The target is a lytic transglycosylase domain-containing protein from Myxococcia.

Target sequence: MDAEAVGRIVGEWNPSLSSVERDRIGAAVMRCQAQHALDPTLVTAMIWVESRGRPWARSPKGALGLMQVMPYMAEPFGLPGNFTTIESNVEAGCRILSDNIERLGEADGISAYFWGSNIRSAGYRNKVEAARERVRRELRS

Starting minibinder sequence: MSEEEEVSQMDLVDIKHQLKFIEFLIERFGFKPSDEEKKDLKEIEKLLKKGNKPPLELILKLNKIFLKLIKKQHKKIKKKDDDDDDDDKYYK

Here is the predicted structure of the unmutated complex.
Amino acid sequence: MDAEAVGRIVGEWNPSLSSVERDRIGAAVMRCQAQHALDPTLVTAMIWVESRGRPWARSPKGALGLMQVMPYMAEPFGLPGNFTTIESNVEAGCRILSDNIERLGEADGISAYFWGSNIRSAGYRNKVEAARERVRRELRS
Amino acid sequence: MSEEEEVSQMDLVDIKHQLKFIEFLIERFGFKPSDEEKKDLKEIEKLLKKGNKPPLELILKLNKIFLKLIKKQHKKIKKKDDDDDDDDKYYK
């Protein structure tokens, strides 16, 4: 899986993305692999689950962007300054996810992205795994 | 990376998204920008509607407004219970 494949997949999910936005998202996902050892299929799946590929996404609780980063995570994790650009938002999400996985293992690390320290169900993890399977199918076509 | 270096790399789409986030935070959490901040936000919006990139000084002001608002949002979120509904609306 490479940056072009990521950009194509997110562009199918969100046709309102420009070609430049698709390329930037693809590059940001591949940077997470290079810098955090995160599988691009996982990060791409997280983007689907969190924002459906919308860089402007906002939740009622105030999560922002492609990876739905809560602003209060910025200081404790030393996240990139504004985390509102495509690159900085994806990087912020990848730092949080990578830290979760390092501490808890992949399954619980994915769950903790939604639940934090008090994981109460596998529902979120199951959504992410279903999205990963969709990404893998898109790669085979 | 310094704040100036970070904001100098923002393109038009980044600035548009940050403005949308600022407007969302103001409305969703009831924040009231100062008269000077309102003027800066209006000037940025006018430039973006024309397809013009704001000068670096104005992008720095935008980013300072954003950082101030996320500090305020943090304080308001600490008062909520973690027993929230799973029905999150991520797409606007």

All structures and binding effects described here are computed, not measured.

Round 1 applies F21L/F29H to the starting design, which serves as the reference until a variant betters it. Binder F21 lies against target W56, R58, L64 and T84, and binder F29 against target G62. The change sharply decreases predicted affinity, and the model cannot place the binder reliably. Leucine may be too small to replace the ring of F21, although F29H could share the blame.

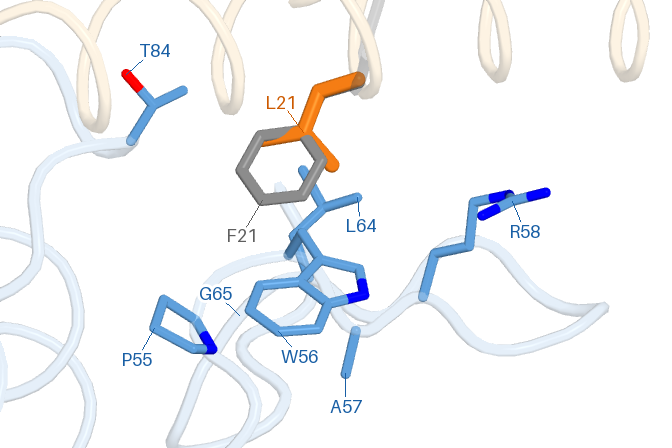
F21L beside target W56, R58, L64 and T84, with the old side chain gray, the new one orange and target residues blue. Throughout, dashed lines are the polar contacts of just the one model drawn; the description keeps to bonds found in a majority of the models.

Round 2 tests F66A/D86E. Binder F66 covers target L64, N82, F83 and T84, while D86, in the binder's tail, has no lasting partner. Computationally, this variant binds very unfavorably compared with the reference. No dependable binding mode emerges, probably because alanine leaves a largely hydrophobic patch uncovered.

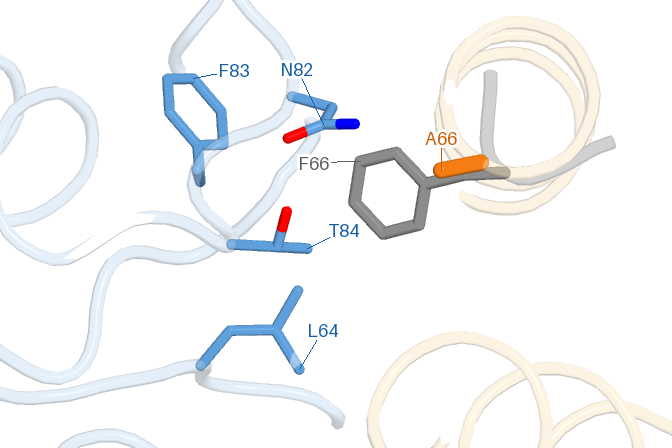
F66A with target L64, N82, F83 and T84.

Round 3 introduces K20L/Q73H. Binder K20 grazes target W56 and R58, and binder Q73 rests on target P71. With both replacements in place, the binder is predicted to outperform the reference, and takes over that role. L20 remains peripheral, whereas H73 keeps the proline contact and adds a hydrogen bond to the backbone of target K61, which binder F29 now also touches. A firmer hold on this loop may explain the gain, though neither replacement is tested alone.

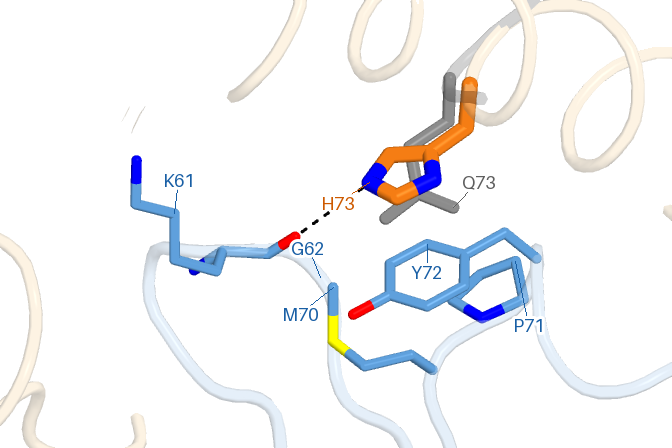
Q73H with target K61, G62, P71 and Y72.

In round 4, D11S/K89P alters an aspartate salt-bridged to target R24 and a tail lysine with no stable contact. The change leaves predicted affinity essentially unaltered and is not kept. Binder S11 hydrogen-bonds to the same arginine, which may compensate for the lost ion pair.

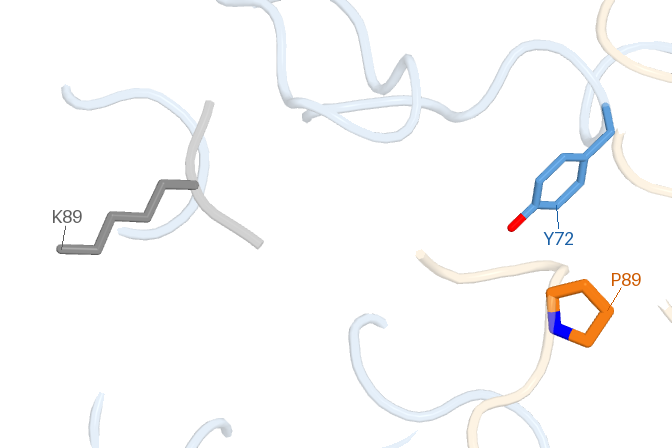
K89P near target Y72, with the old binder overlaid on the new pose.

Round 5 tries M10N/F24W. Binder M10 brushes target T84 and T85, while binder F24 sits against target R58, G62 and L64. In the model, the variant binds far less favorably than the reference. The tryptophan keeps target R58 and hydrogen-bonds to the S59 backbone, but leaves G62 and L64. The asparagine meets target V20 and R24, while binder D11 loses its salt bridge and binder Q18 its hydrogen bond to target T84. Either disturbance could be responsible.

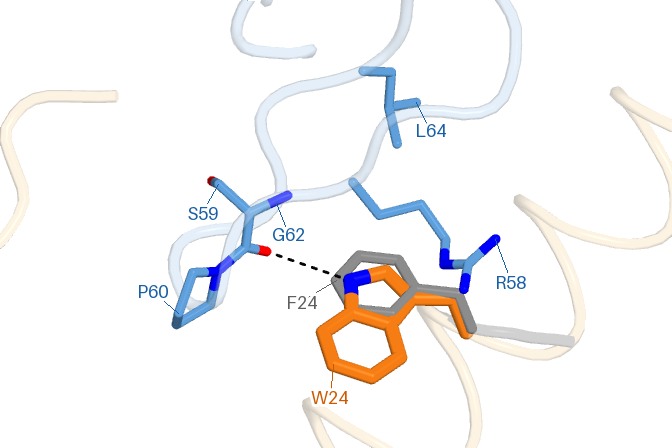
F24W with target R58, S59, G62 and L64.

Round 6 makes R28Q/Y90F. Binder R28 hydrogen-bonds to the backbone of target P60, and binder Y90 skims target S59. The resulting binder is predicted to match the reference, which stays. Glutamine preserves the hydrogen bond, so that bond appears to need no charge. Binder F90 settles on target Y72 and bonds to it through its own backbone, without evident benefit.

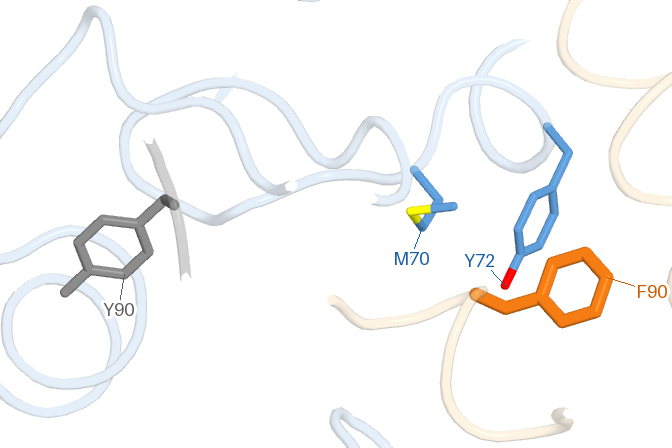
Y90F near target M70 and Y72, with the old binder overlaid on the new pose.

Round 7 places E6I/S8A in the binder's first helix, where E6 only grazes target P80 and G81 and S8 has no regular partner. The change increases predicted affinity, and this variant becomes the reference. Binder I6 lies against target P80 and N82, and binder E3 gains contact with P80 and G81, including a hydrogen bond to the G81 backbone. Isoleucine plausibly suits the nonpolar proline ring better than glutamate does. A8 makes no steady contact but may stabilize the helix.

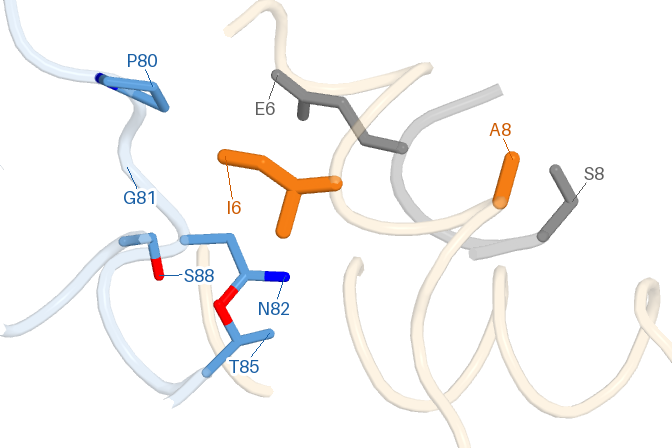
E6I/S8A with target P80, G81 and N82.

Round 8 examines F29M/K92L. Binder F29 leans on target K61 and G62, whereas the binder's terminal K92 has no consistent contact. Computationally, the variant binds unfavorably compared with the reference. Neither new side chain engages the target, the binder shifts, and its F24 loses target L64. The ring at position 29 may therefore brace its aromatic neighbor.

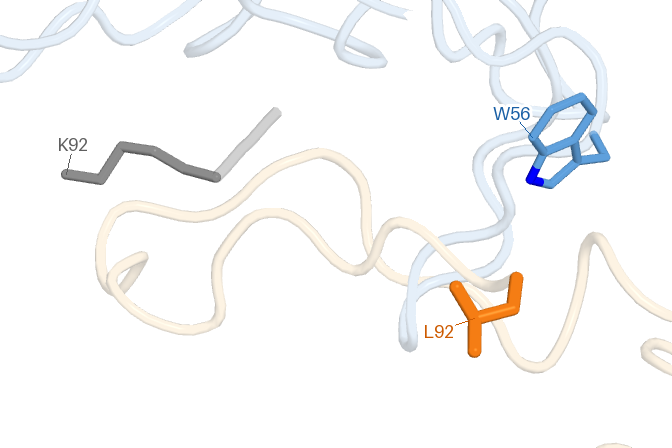
K92L near target W56, with the old binder overlaid on the new pose.

Round 9 tests E3D/Y90F. Binder E3 touches target P80 and G81 and hydrogen-bonds to the G81 and N82 backbone; binder Y90 now lies on target M70, Y72 and M73. With this pair in place, the binder roughly equals the reference in predicted binding and is set aside. Aspartate retains both hydrogen bonds. F90 merely brushes target F114, suggesting that the tyrosine's contacts contribute little.

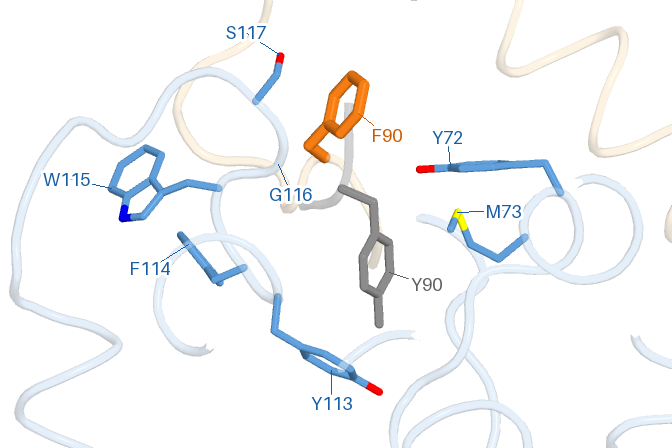
Y90F with target Y72, M73 and F114.

In round 10, R28Q/E45A replaces the arginine bonded to the target P60 backbone and a glutamate with no steady contact. Predicted affinity is about the same, and the reference stands. Glutamine again supplies the hydrogen bond and here also rests on the proline, which probably explains the tolerance.

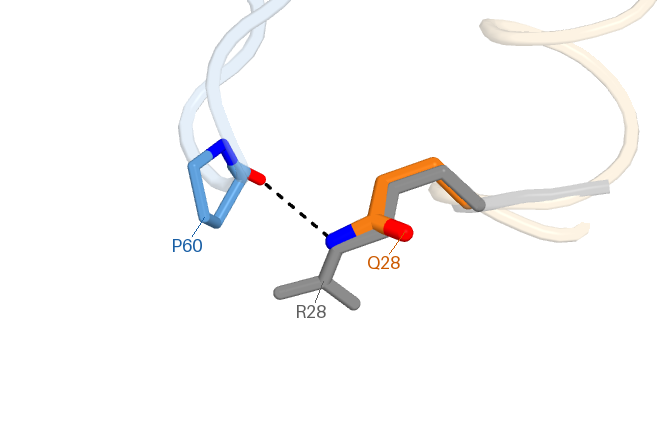
R28Q with target P60.

Round 11 introduces I70V/Y91A. Binder I70 contacts target P71 and G81, and binder Y91 lightly touches target Y72, M73 and G116. In the model, the variant binds comparably to the reference and is not adopted. Valine keeps target P71, apparently the more useful contact, while alanine skims target M70 and F114.

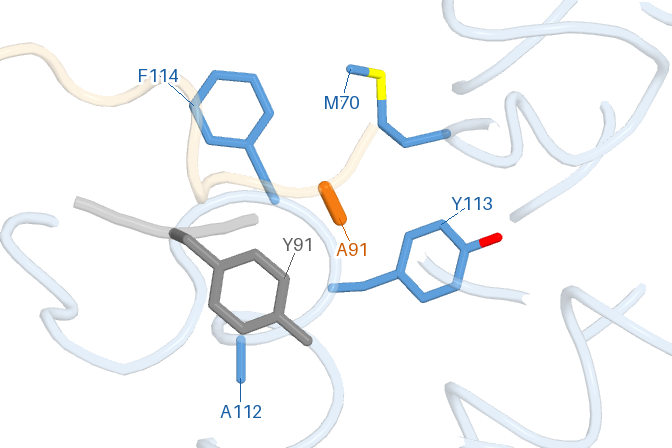
Y91A near target M70 and F114, with the old binder overlaid on the new pose.

Round 12 tries F21T/R28I, replacing the ring that spans target W56, R58, L64 and T84 and the hydrogen-bond donor to target P60. This binder is predicted to underperform the reference by a wide margin. It shifts position, its T21 retains only target L64, and its I28 cannot form the hydrogen bond. As in round 1, loss of the ring is the likeliest cause.

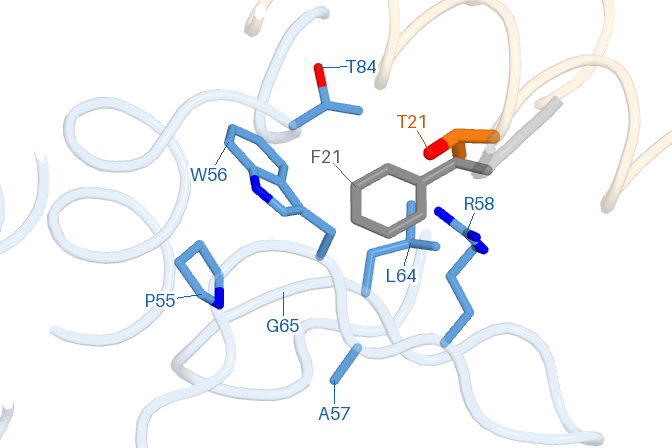
F21T with target W56, R58, L64 and T84.

Round 13 makes E3Q/R28S, altering side chains that hydrogen-bond to the target backbone at G81 and N82, and at P60, respectively. The change greatly decreases predicted affinity. Binder Q3 scarcely reaches its partners and S28 disengages, while binder I6, V13 and N63 lose contact with target P80, E21 and N82, respectively. The carboxylate may be needed to accept bonds from backbone amides, or releasing both loops at once may be too costly.

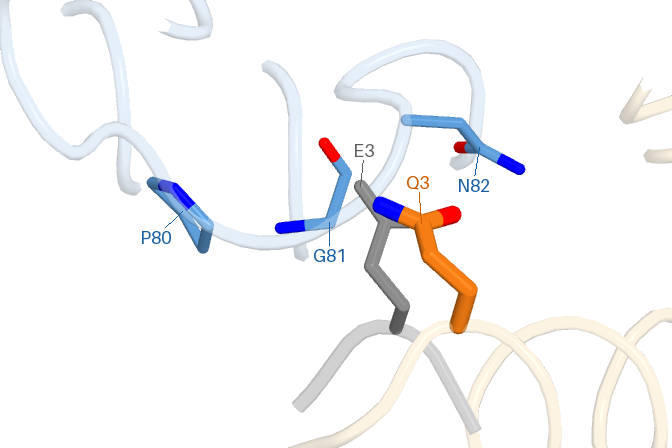
E3Q with target P80, G81 and N82.

Round 14 examines H17I/I70V. Binder H17 rests on target P55 and W56, and binder I70 on target P71 and G81. Computed binding is comparable to that of the reference, which is retained. Isoleucine covers the same residues as histidine, implying that this site mainly asks for packing, and valine again holds target P71.

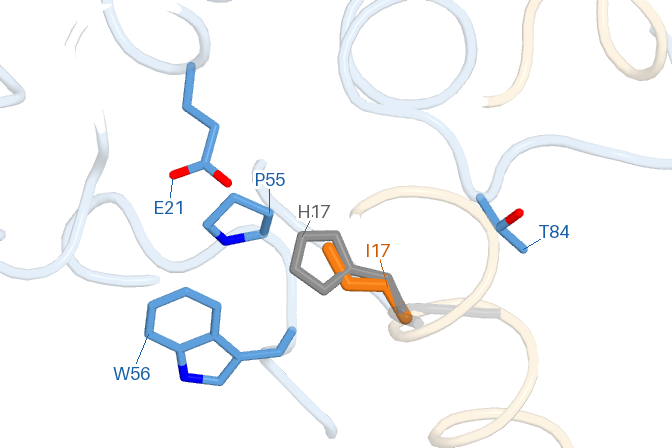
H17I with target E21, P55 and W56.

In round 15, R28T/Y90F changes the arginine bonded to target P60 and the tyrosine lying on target M70, Y72 and M73. The binder is expected to match the reference and does not displace it. Threonine only grazes target P60, and phenylalanine target F114. The hydrogen bond thus seems dispensable, which points toward the accompanying replacements in rounds 12 and 13.

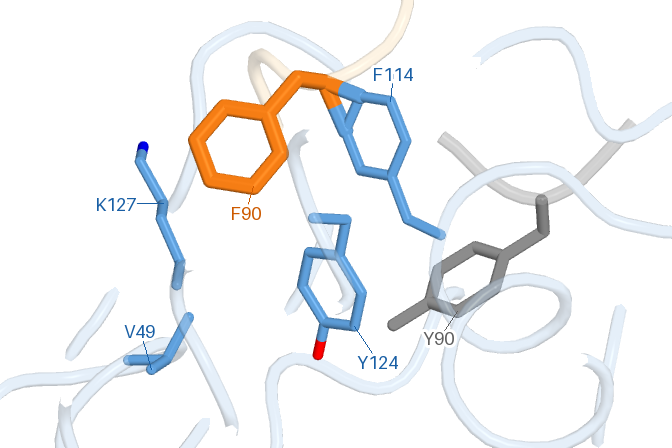
Y90F near target V49, F114 and Y124, with the old binder overlaid on the new pose.

Round 16 puts D88R/Y91K in the binder's tail, where the aspartate brushes target K61 and the tyrosine target Y72, M73 and G116. The change does not appreciably alter predicted affinity and is dropped. Both new side chains make only glancing contacts, probably too loose for their charge to matter.

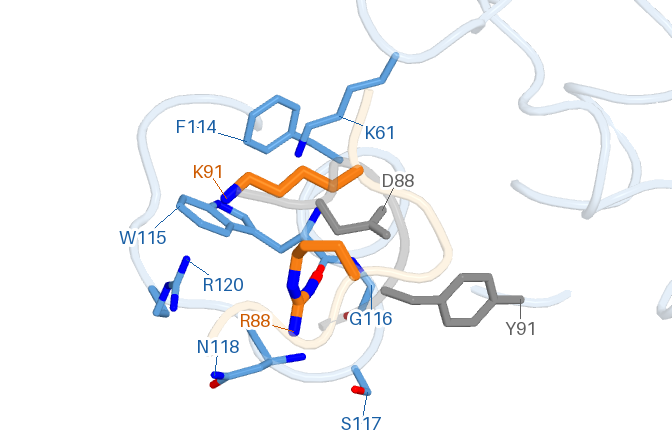
D88R/Y91K near target K61, F114 and R120, with the old binder overlaid on the new pose.

Round 17 tests F66E/L67M. Binder F66 occupies the patch formed by target L64, N82, F83 and T84, and binder L67 touches target G81. Computationally, the variant binds much less favorably than the reference, and no reliable complex is obtained. Together with round 2, this suggests that the patch needs a large hydrophobic partner; burying a carboxylate would add a further penalty.

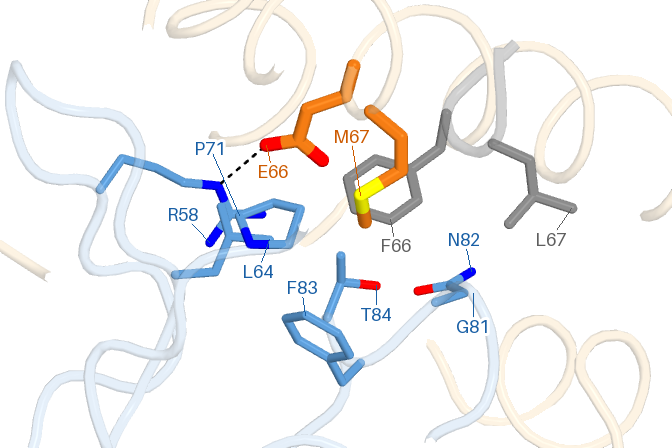
F66E/L67M with target L64, G81, N82, F83 and T84.

The best design is that of round 7, which carries E6I/S8A/K20L/Q73H and is predicted to bind far better than the starting design.

Final sequence: MSEEEIVAQMDLVDIKHQLLFIEFLIERFGFKPSDEEKKDLKEIEKLLKKGNKPPLELILKLNKIFLKLIKKHHKKIKKKDDDDDDDDKYYK

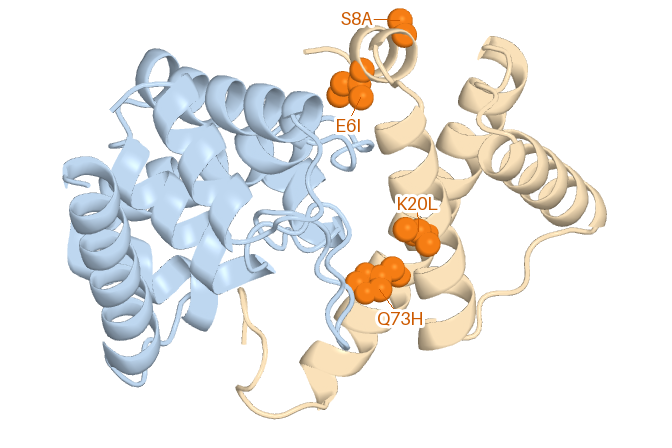
The final complex, with the target pale blue, the binder pale orange and side chains that differ from the start as orange spheres.

The predictions favor a core of phenylalanines at binder positions 21, 24 and 66, gathered around target L64 and reaching W56, R58, F83 and T84, with binder F29 alongside on target K61 and G62. Every variant that replaces one of these rings fares worse, whether with a smaller, charged or bulkier residue, although each also carries another replacement.

Around that core, the favored binder holds the target's loops: an acidic residue at position 3 bonds to the backbone of target G81 and N82, isoleucine at 6 meets target P80, and histidine at 73 bonds to the backbone of target K61. Binder A8 and L20 accompany these gains and may contribute. Weakening positions 3 and 28 together is best avoided. Binder positions 11, 17, 28 and 70 tolerate side chains that preserve their main contacts, and the replacements tried in the tail bring no predicted advantage.